# Mutating a nanobody against a bacterial ASCH domain protein

The target was a bacterial ASCH domain-containing protein.

Target sequence: MSVAVQPPLHKANVGSSSLKKYVLTLSKNFMSTHPKAGQPTNFFIKVQQGEKIHTIRGNYELWQKRISEINNGKAVLCIREWSGKPYRSAQTELMQLNKVGLQKIEWTPLGWFIDGVESDVRTKKLARNDGLSLEDFAAWFKGGIVMEDKYNMEPMAIIHFTDFRY

Starting nanobody: QVQLQESGGGLVQAGGSLRLSCAASGSISSNSVMGWYRQAPGKEREFVATIAYDGNPDYADSVKGRFTISRDNAKNTVYLQMNSLKPEDTAVYYCAVSQFAYAGDPSDFDYWGQGTQVTVSS

Predicted complex (target, then binder):
């Protein structure tokens, strides 16, 4: 496992002092409702190694606005991790992105739709790109999957860290 | 769209108690986290407490032992019982929801309420 220390570095951006910062924090451990609760996700290293190339977040409209600002040079996306417990430890900033991809993802009784296109990309590829095994991904998002038609779940955002698109 | 409505704020003397409520409309995931944040004048918004869908809570050190967070998943409502209130607790309190929150990570909060004022007089 590589332990290449990225220096904390973002000071090199002093010329962008007026830019808005949007923080996206990678979970260090699996959430309490997950079967692996408390175990490390290793998302930080997976992003560095190019294994985790995106994340999935709620509120597509919110992220559409934020990403538009980022891609238009009005903001940057700061990817961070808490060094210990949230709010009781410092955040480590992994990187800043001034270009971020966005795709809309929806759960339906007919399956997954990405940007309105029914995807026969089963959860396997989506899970791998999110830095999770298929089993861990399914457990992480089971509430959304279970809530298909019953709850009229709002669209979510696939936030791309690379140029990959589905 | 999920909308959040806080209630229960007000004016109270130091040592008193208040109970905040926040009802969420719309669909809330069984993997959601609900929480409370506060912002005093001239200060940054700060974490107060969160609670996972299974009832597992987390608290800021400054409120631990005095505040209790709970949620009613049937009503999609989160509560904050605030006891032994201090003037330092004076702030606008915001409700927040993350549909697929990473454990204890408030930066994943997708929806925010409008806030309710809590004022603690000496």
């Amino acid at each position: 496992m590589s332990v290449a220390v990225q220096p904390p570095l973002h000071k090199a951006n002093v010329g962008s002092s007026s830019l808005k910062k949007y923080v996206l924090t990678l979970s260090k451990n699996f959430m309490s409702t997950h079967p692996k609760a408390g175990q490390p996700t290793n998302f930080f290293i997976k992003v560095q190694q190019g294994e985790k190339i995106h994340t999935i977040r709620g509120n597509y409209e919110l992220w559409q606005k934020r990403i538009s600002e980022i891609n238009n040079g009005k903001a940057v996306l700061c990817i961070r991790e808490w060094s210990g417990k949230p709010y009781r430890s410092a955040q480590t900033e992994l990187m800043q992105l001034n270009k971020v991809g966005l795709q809309k993802i929806e759960w339906t009784p007919l399956g997954w739709f990405i940007d309105g296109v029914e995807s026969d990309v089963r959860t396997k590829k989506l899970a791998r790109n999110d830095g999770l095994s298929l089993e861990d991904f399914a457990a992480w998002f089971k509430g959304g999957i279970v809530m298909e038609d019953k709850y009229n779940m709002e669209p979510m955002a696939i936030i791309h860290f690379t140029d990959f698109r589905y | 769209q999920v909308q959040l409505q806080e209630s229960g704020g007000g004016l109270v003397q130091a040592g008193g108690s208040l109970r905040l409520s926040c009802a969420a409309s719309g669909s809330i995931s069984s993997n959601s986290v609900m929480g409370w944040y506060r912002q005093a004048p001239g200060k940054e918004r700060e974490f107060v407490a969160t609670i996972a869908y299974d009832g597992n809570p987390d608290y800021a050190d400054s409120v631990k032992g005095r505040f209790t967070i709970s949620r009613d998943n049937a009503k999609n409502t989160v509560y904050l019982q605030m006891n032994s209130l201090k003037p330092e607790d004076t702030a606008v309190y915001y409700c927040a929801v993350s549909q697929f929150a990473y454990a204890g990570d408030p930066s994943d909060f997708d929806y925010w309420g409008q806030g309710t004022q809590v004022t603690v007089s000496s």

The site combined strand residues around Thr25 and Trp82, a hydrophobic patch (Trp140, Phe141, Met156), the basic Arg57 and Arg66, and loops bearing Ser32 and Tyr87. Numbering is sequential along each chain and follows no antibody scheme. All structures were computer models, and effects on binding were predicted from them, not measured.

Each mutant was compared with its parent, the best design so far. Mutations always refer to the nanobody.

## Pro106Leu and Ser107Asp

Pro106Leu and Ser107Asp in CDR3 improved predicted binding and were carried forward. Ser107 had only grazed the target's Val23 and Leu24. Aspartate hydrogen-bonded to the Val23 backbone, lay against Tyr22 and formed a salt bridge with Arg66. Leu106 made no stable contact, so charge pairing seemed the likelier cause, though the mutations were not separated.

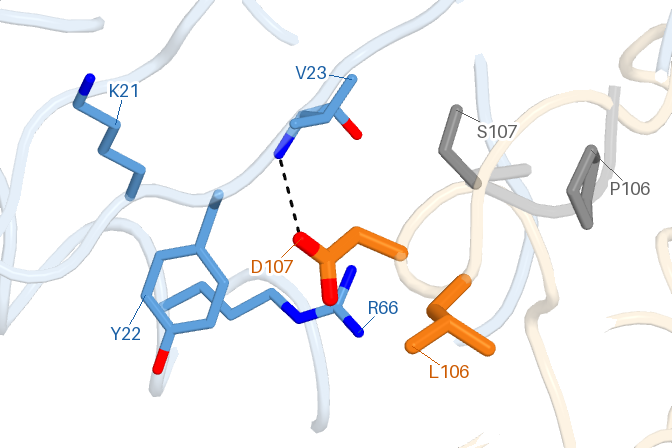
Ser107Asp and Pro106Leu near target Tyr22, Val23 and Arg66, with the old binder laid onto the new pose (old side chains gray, new orange, target blue). Throughout, dashed lines are the polar contacts of just the one model drawn; some don't hold up in repeat predictions, and the text doesn't count them.

## Asp58Ile, Asp107Trp and Tyr111Lys

Asp58Ile in CDR2, with Asp107Trp and Tyr111Lys in CDR3, ranked far worse. The mutant could not be placed reliably. It lacked the carboxylate that had paired with target Arg66 and the tyrosine that had met Asn59 and Glu154, both plausible costs.

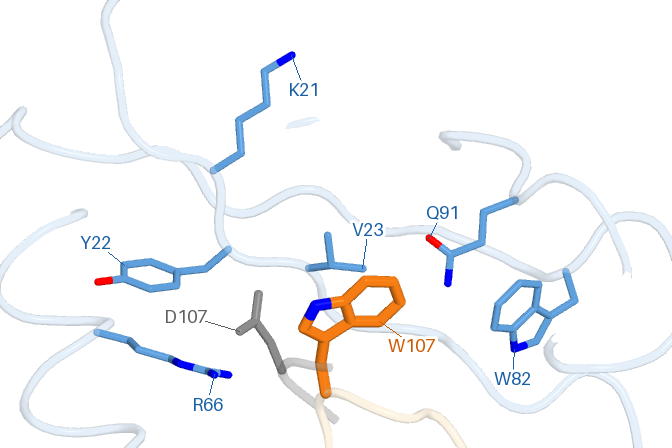
Asp107Trp near target Tyr22, Arg66 and Trp82.

## Asp58Tyr and Leu106Pro

Predicted affinity fell steeply with Asp58Tyr and the reversion Leu106Pro, and no dependable complex emerged. Asp58 had only brushed target Arg88 and Leu106 had no regular partner, so the contacts did not explain this.

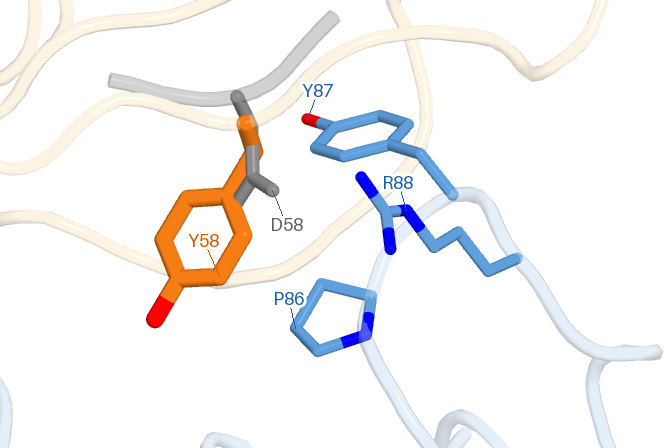
Asp58Tyr near target Pro86, Tyr87 and Arg88.

## Ser29Asp, Tyr53Leu and Asp107Glu

Ser29Asp, Tyr53Leu and Asp107Glu, one in each CDR, greatly reduced predicted binding and left the pose uncertain. The first two positions had made only marginal contact. Glutamate kept the charge at 107, but may have been too long to engage both Arg66 and the Val23 backbone on the target.

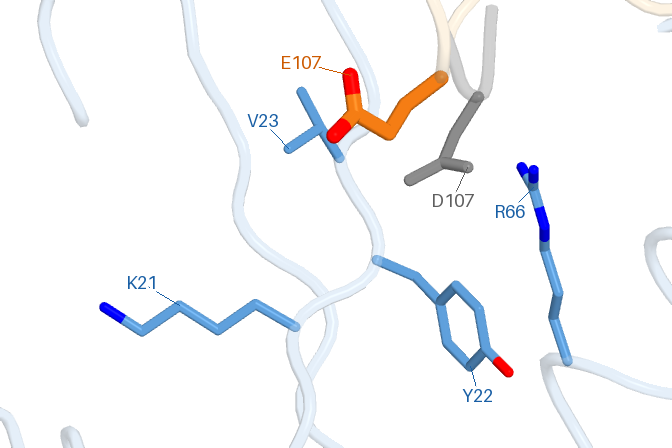
Asp107Glu near target Tyr22, Val23 and Arg66.

## Asp108Tyr and Asp110Tyr

The CDR3 pair Asp108Tyr and Asp110Tyr ranked far worse, without a credible pose. Asp108 had hydrogen-bonded to target Thr25 and paired with Arg57, while Asp110 had bonded to the Gly58 backbone. Bulky neutral rings probably could not replace these compact, charged acceptors.

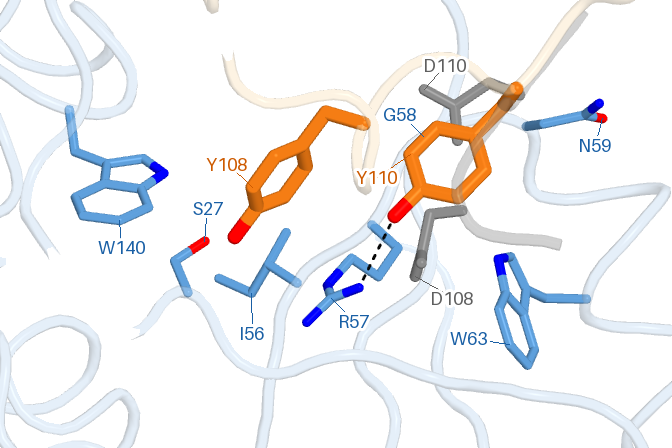
Asp108Tyr and Asp110Tyr near target Arg57, Gly58 and Asn59.

## Tyr53Leu, Asp54Leu and Asp58Ser

With Tyr53Leu, Asp54Leu and Asp58Ser in CDR2, predicted affinity dropped sharply and the placement became unreliable. Leucine could not reproduce Asp54's hydrogen bond to target Ser32, which may have contributed. The other two positions had hardly touched the target.

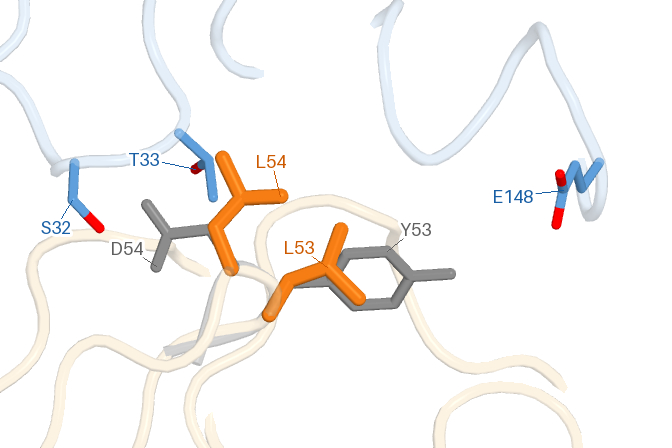
Asp54Leu and Tyr53Leu near target Ser32 and Thr33, with the mutant laid onto the parent's pose.

## Ser27His, Phe100Arg and Ala101Tyr

Ser27His in CDR1, with Phe100Arg and Ala101Tyr in CDR3, reduced predicted binding. Phe100 had rested on the target's Phe141, Ile145 and Met156, whereas arginine bonded to Ser32 in a shifted pose. His27 and Tyr101 gained hydrogen bonds to target Asp149 and Glu154, respectively, apparently too little to offset the lost hydrophobic packing.

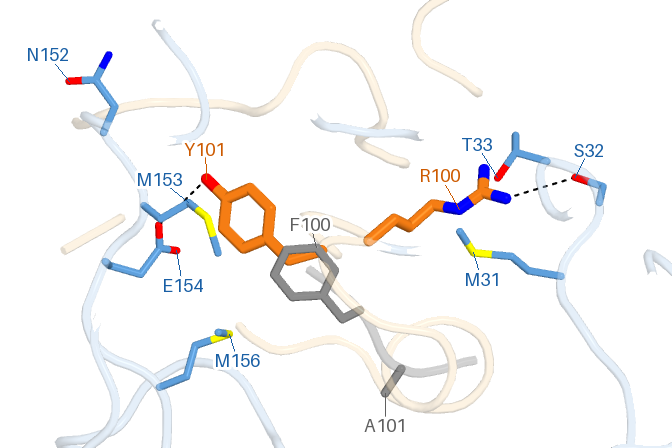
Phe100Arg and Ala101Tyr near target Ser32, Glu154 and Met156.

## Ala52Pro, Ala103Gly and Asp105Ser

Ala52Pro in CDR2, with Ala103Gly and Asp105Ser in CDR3, greatly improved predicted binding, giving a new parent. Asp105 had simply leaned on target Val23, but serine hydrogen-bonded to Thr25, Trp82 and Gln91. Position 103 went from glancing contact to a backbone bond with target Trp82, while 52 still only skimmed Ser32. A small hydroxyl and a flexible glycine probably let CDR3 seat more closely, although no mutation was isolated.

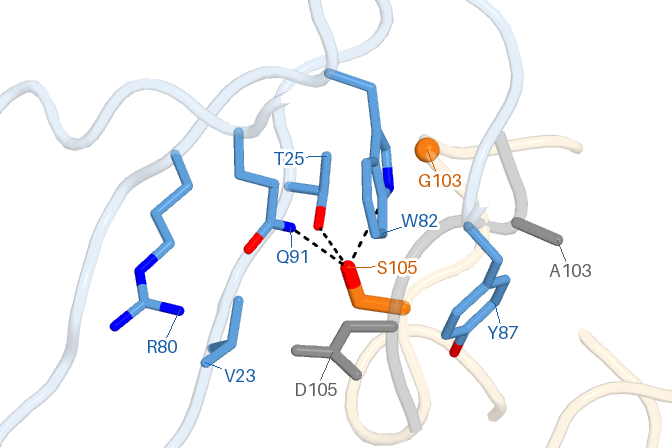
Asp105Ser and Ala103Gly near target Thr25, Trp82 and Gln91.

## Tyr102Leu and Asp107Tyr

Tyr102Leu and Asp107Tyr in CDR3 ranked far worse. The pose shifted, with Leu102 keeping contact with target Trp140 but losing the tyrosine's packing against Arg57. Tyr107 lay against target Pro86 and Tyr87, and the Arg66 salt bridge was gone. The new contacts were apparently poor substitutes.

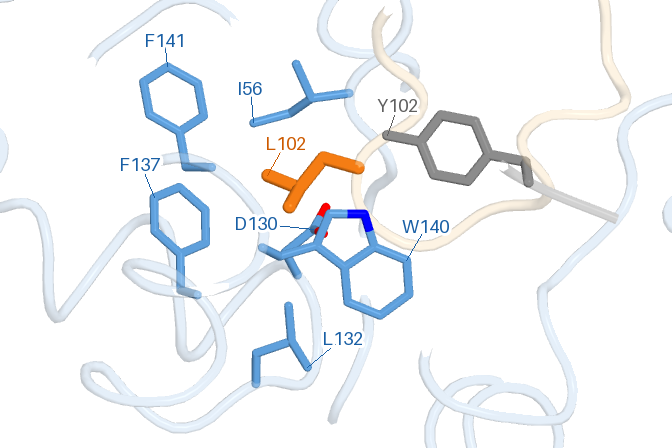
Tyr102Leu near target Ile56, Phe137 and Trp140, with the old binder laid onto the new pose.

## Ser29Asn and Gly104Pro

Predicted binding was much reduced by Ser29Asn in CDR1 and Gly104Pro in CDR3, with no trustworthy pose. Ser29 had been peripheral, but the Gly104 backbone had bonded to target Tyr87. Proline restricts the backbone and lacks an amide hydrogen, so it may have distorted this turn.

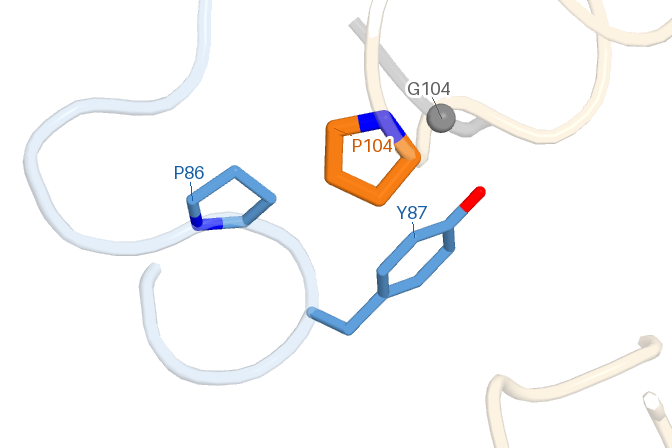
Gly104Pro near target Pro86 and Tyr87.

## Ser30Ile and Phe100Leu

Ser30Ile in CDR1 and Phe100Leu lowered predicted affinity. Isoleucine touched target Gly143 but lost serine's hydrogen bond to its backbone. Leu100 still met target Phe141 and Met156, while trading Trp140 for Ile56 and Arg57. Either the missing hydroxyl or the missing ring could have mattered.

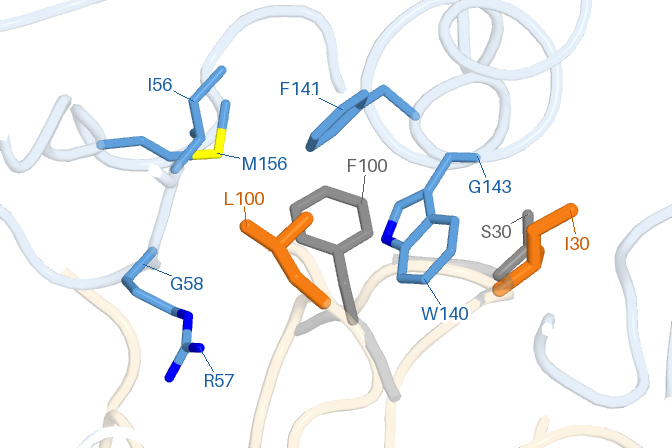
Phe100Leu and Ser30Ile near target Trp140, Phe141 and Gly143.

## Gly104Ala, Ser105Ile and Asp108Asn

Gly104Ala, Ser105Ile and Asp108Asn in CDR3 ranked far worse. In the altered pose, positions 104 and 105 lost their hydrogen bonds and had no stable partners. Neutral Asn108 only grazed target Thr25 and Arg57. Dismantling this polar network was the likely cause.

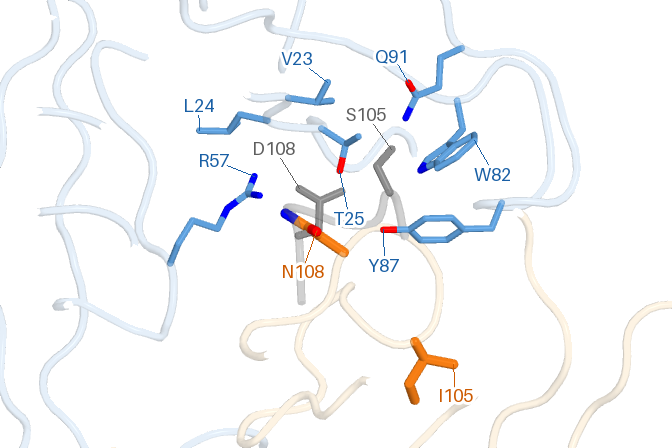
Asp108Asn and Ser105Ile near target Thr25, Arg57 and Trp82.

## Ser30Tyr and Tyr111Ile

Predicted affinity fell heavily with Ser30Tyr and Tyr111Ile, and the binding mode was unresolved. A ring may have crowded target Gly143, where serine had bonded, and isoleucine may have fitted Asn59 less well than the flat tyrosine had.

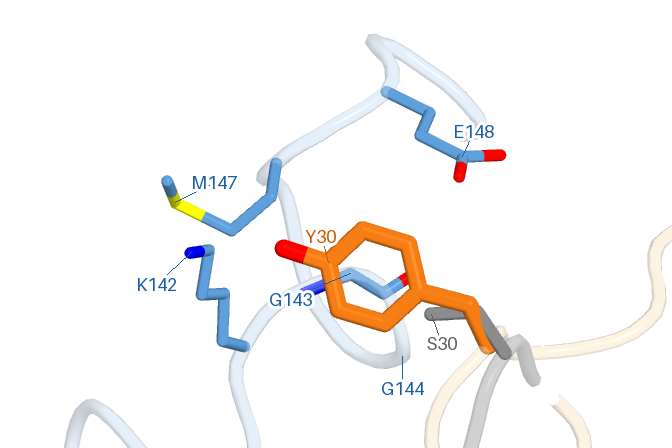
Ser30Tyr near target Lys142, Gly143 and Gly144.

## Tyr102Asn and Asp108Glu

Tyr102Asn and Asp108Glu strongly reduced predicted binding, leaving no convincing complex. Asparagine removed the ring that had lain against target Arg57 and Trp140. Glutamate preserved the charge, but its extra length may have upset the bonds to target Thr25.

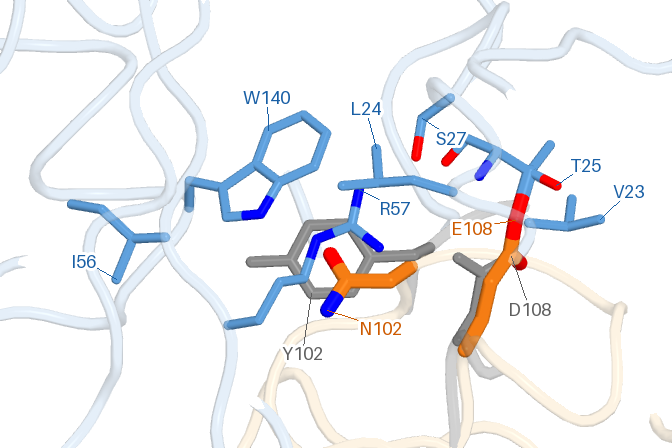
Asp108Glu and Tyr102Asn near target Thr25, Arg57 and Trp140.

## Pro52Gln and Ser98Ala

Predicted affinity rose with Pro52Gln in CDR2 and Ser98Ala in CDR3, and both were kept. Proline had scarcely reached target Ser32, whereas the longer, polar glutamine hydrogen-bonded to both its side chain and its backbone. These bonds probably helped, though an indirect effect from position 98, which had no stable contact either way, remained possible.

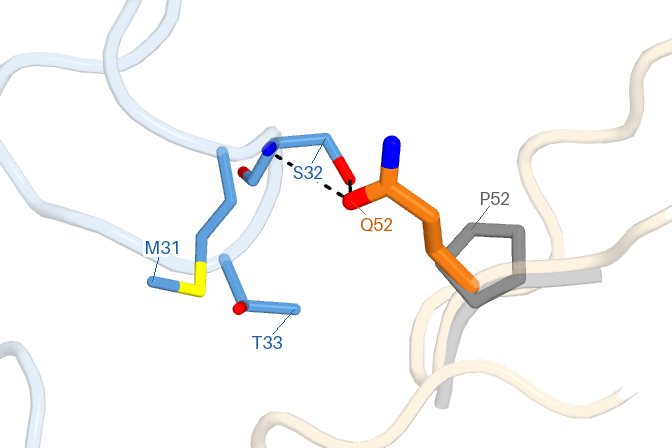
Pro52Gln near target Met31, Ser32 and Thr33.

## Ile28Leu, Tyr102Glu and Tyr111Asn

Ile28Leu in CDR1, with Tyr102Glu and Tyr111Asn, ranked far worse. Glu102 gained a salt bridge to target Lys52, but lost the Arg57 packing and sat near Asp130, which probably repelled it. Asn111 gave up most of tyrosine's contact with target Asn59 and Glu154. Position 28 remained without a steady partner.

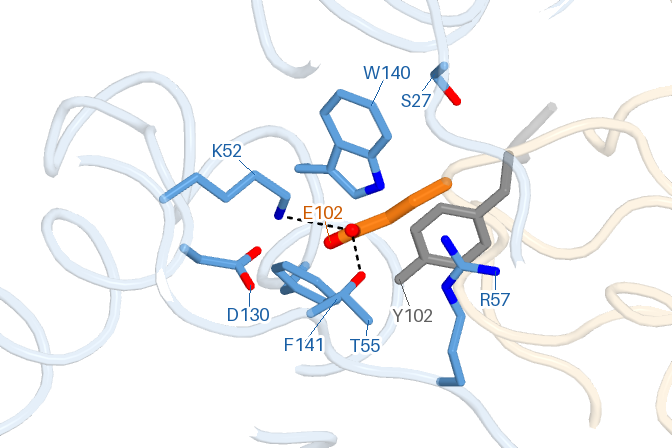
Tyr102Glu near target Lys52, Asp130 and Trp140.

## Gly104Pro and Tyr111Thr

Gly104Pro, now with Tyr111Thr, greatly reduced predicted binding. Position 104 made only light contact before and after, while Thr111 lost target Glu154 and hardly reached Asn59. The nanobody's Phe100 also left target Trp140, suggesting a wider disturbance of CDR3.

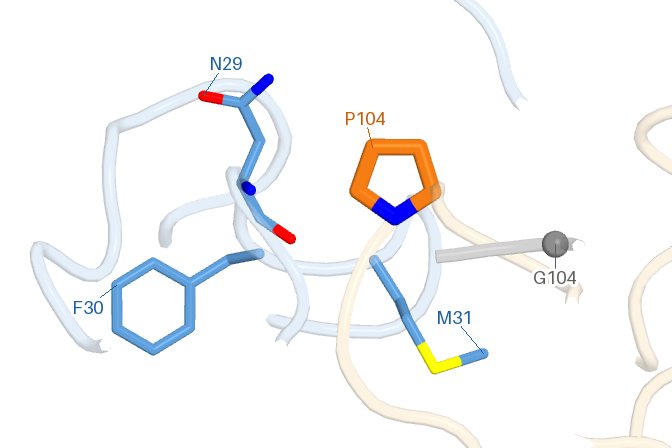
Gly104Pro near target Asn29, Phe30 and Met31, with the old binder laid onto the new pose.

## Asn31Ile and Gly103Leu

Asn31Ile in CDR1 and Gly103Leu in CDR3 ranked far worse. Asn31 had hydrogen-bonded to target Thr33 and the backbones of Ala139 and Trp140, whereas nonpolar isoleucine made no lasting contact. Leu103 lost glycine's backbone bonds to target Thr25 and Trp82, perhaps for lack of room.

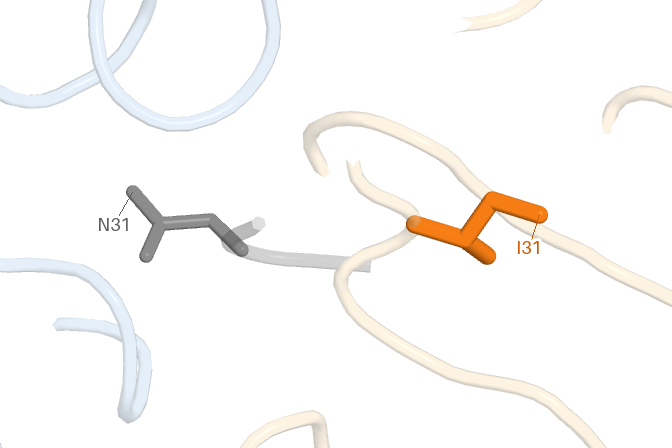
Asn31Ile, with the old binder laid onto the new pose and no target residue near enough to draw.

## The best design

The Pro52Gln and Ser98Ala mutant was the best overall, ranking far better than the start, with a confidently modelled interface. Relative to the start it carried Ala52Gln, Ser98Ala, Ala103Gly, Asp105Ser, Pro106Leu and Ser107Asp.

Final sequence: QVQLQESGGGLVQAGGSLRLSCAASGSISSNSVMGWYRQAPGKEREFVATIQYDGNPDYADSVKGRFTISRDNAKNTVYLQMNSLKPEDTAVYYCAVAQFAYGGSLDDFDYWGQGTQVTVSS

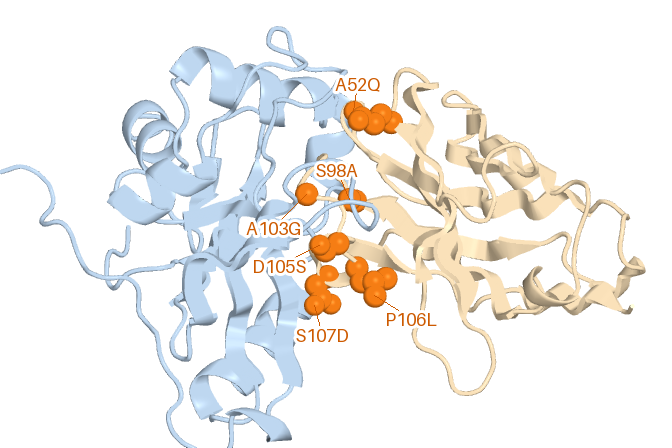
The final complex, with the target pale blue, the nanobody pale orange and side chains that differ from the start as orange spheres.

## What this target wants

Mutations always came in groups, so individual preferences are inferences. The predictions favored an interface centred on CDR3, with aromatic rings at 100 and 102 against the target's Trp140 region, and aspartates at 107 and 108 paired with its Arg66 and Arg57. Between them, they favored a small, flexible Gly103–Gly104–Ser105 turn by target Thr25 and Trp82. Further along, Asp110 and Tyr111 met the target's Gly58–Asn59 loop.

Around that core, they favored hydrogen-bonding side chains: Ser30 and Asn31 facing the target backbone, and Gln52 and Asp54 facing its Ser32. The nanobody's Asp58 ended up paired with target Lys85 and Arg88.

The predictions argued against removing or lengthening the aspartates at 107 and 108, putting charge at 100 or 102, adding bulk or proline to the turn, and replacing Tyr111 or the polar contacts of CDR1 and CDR2.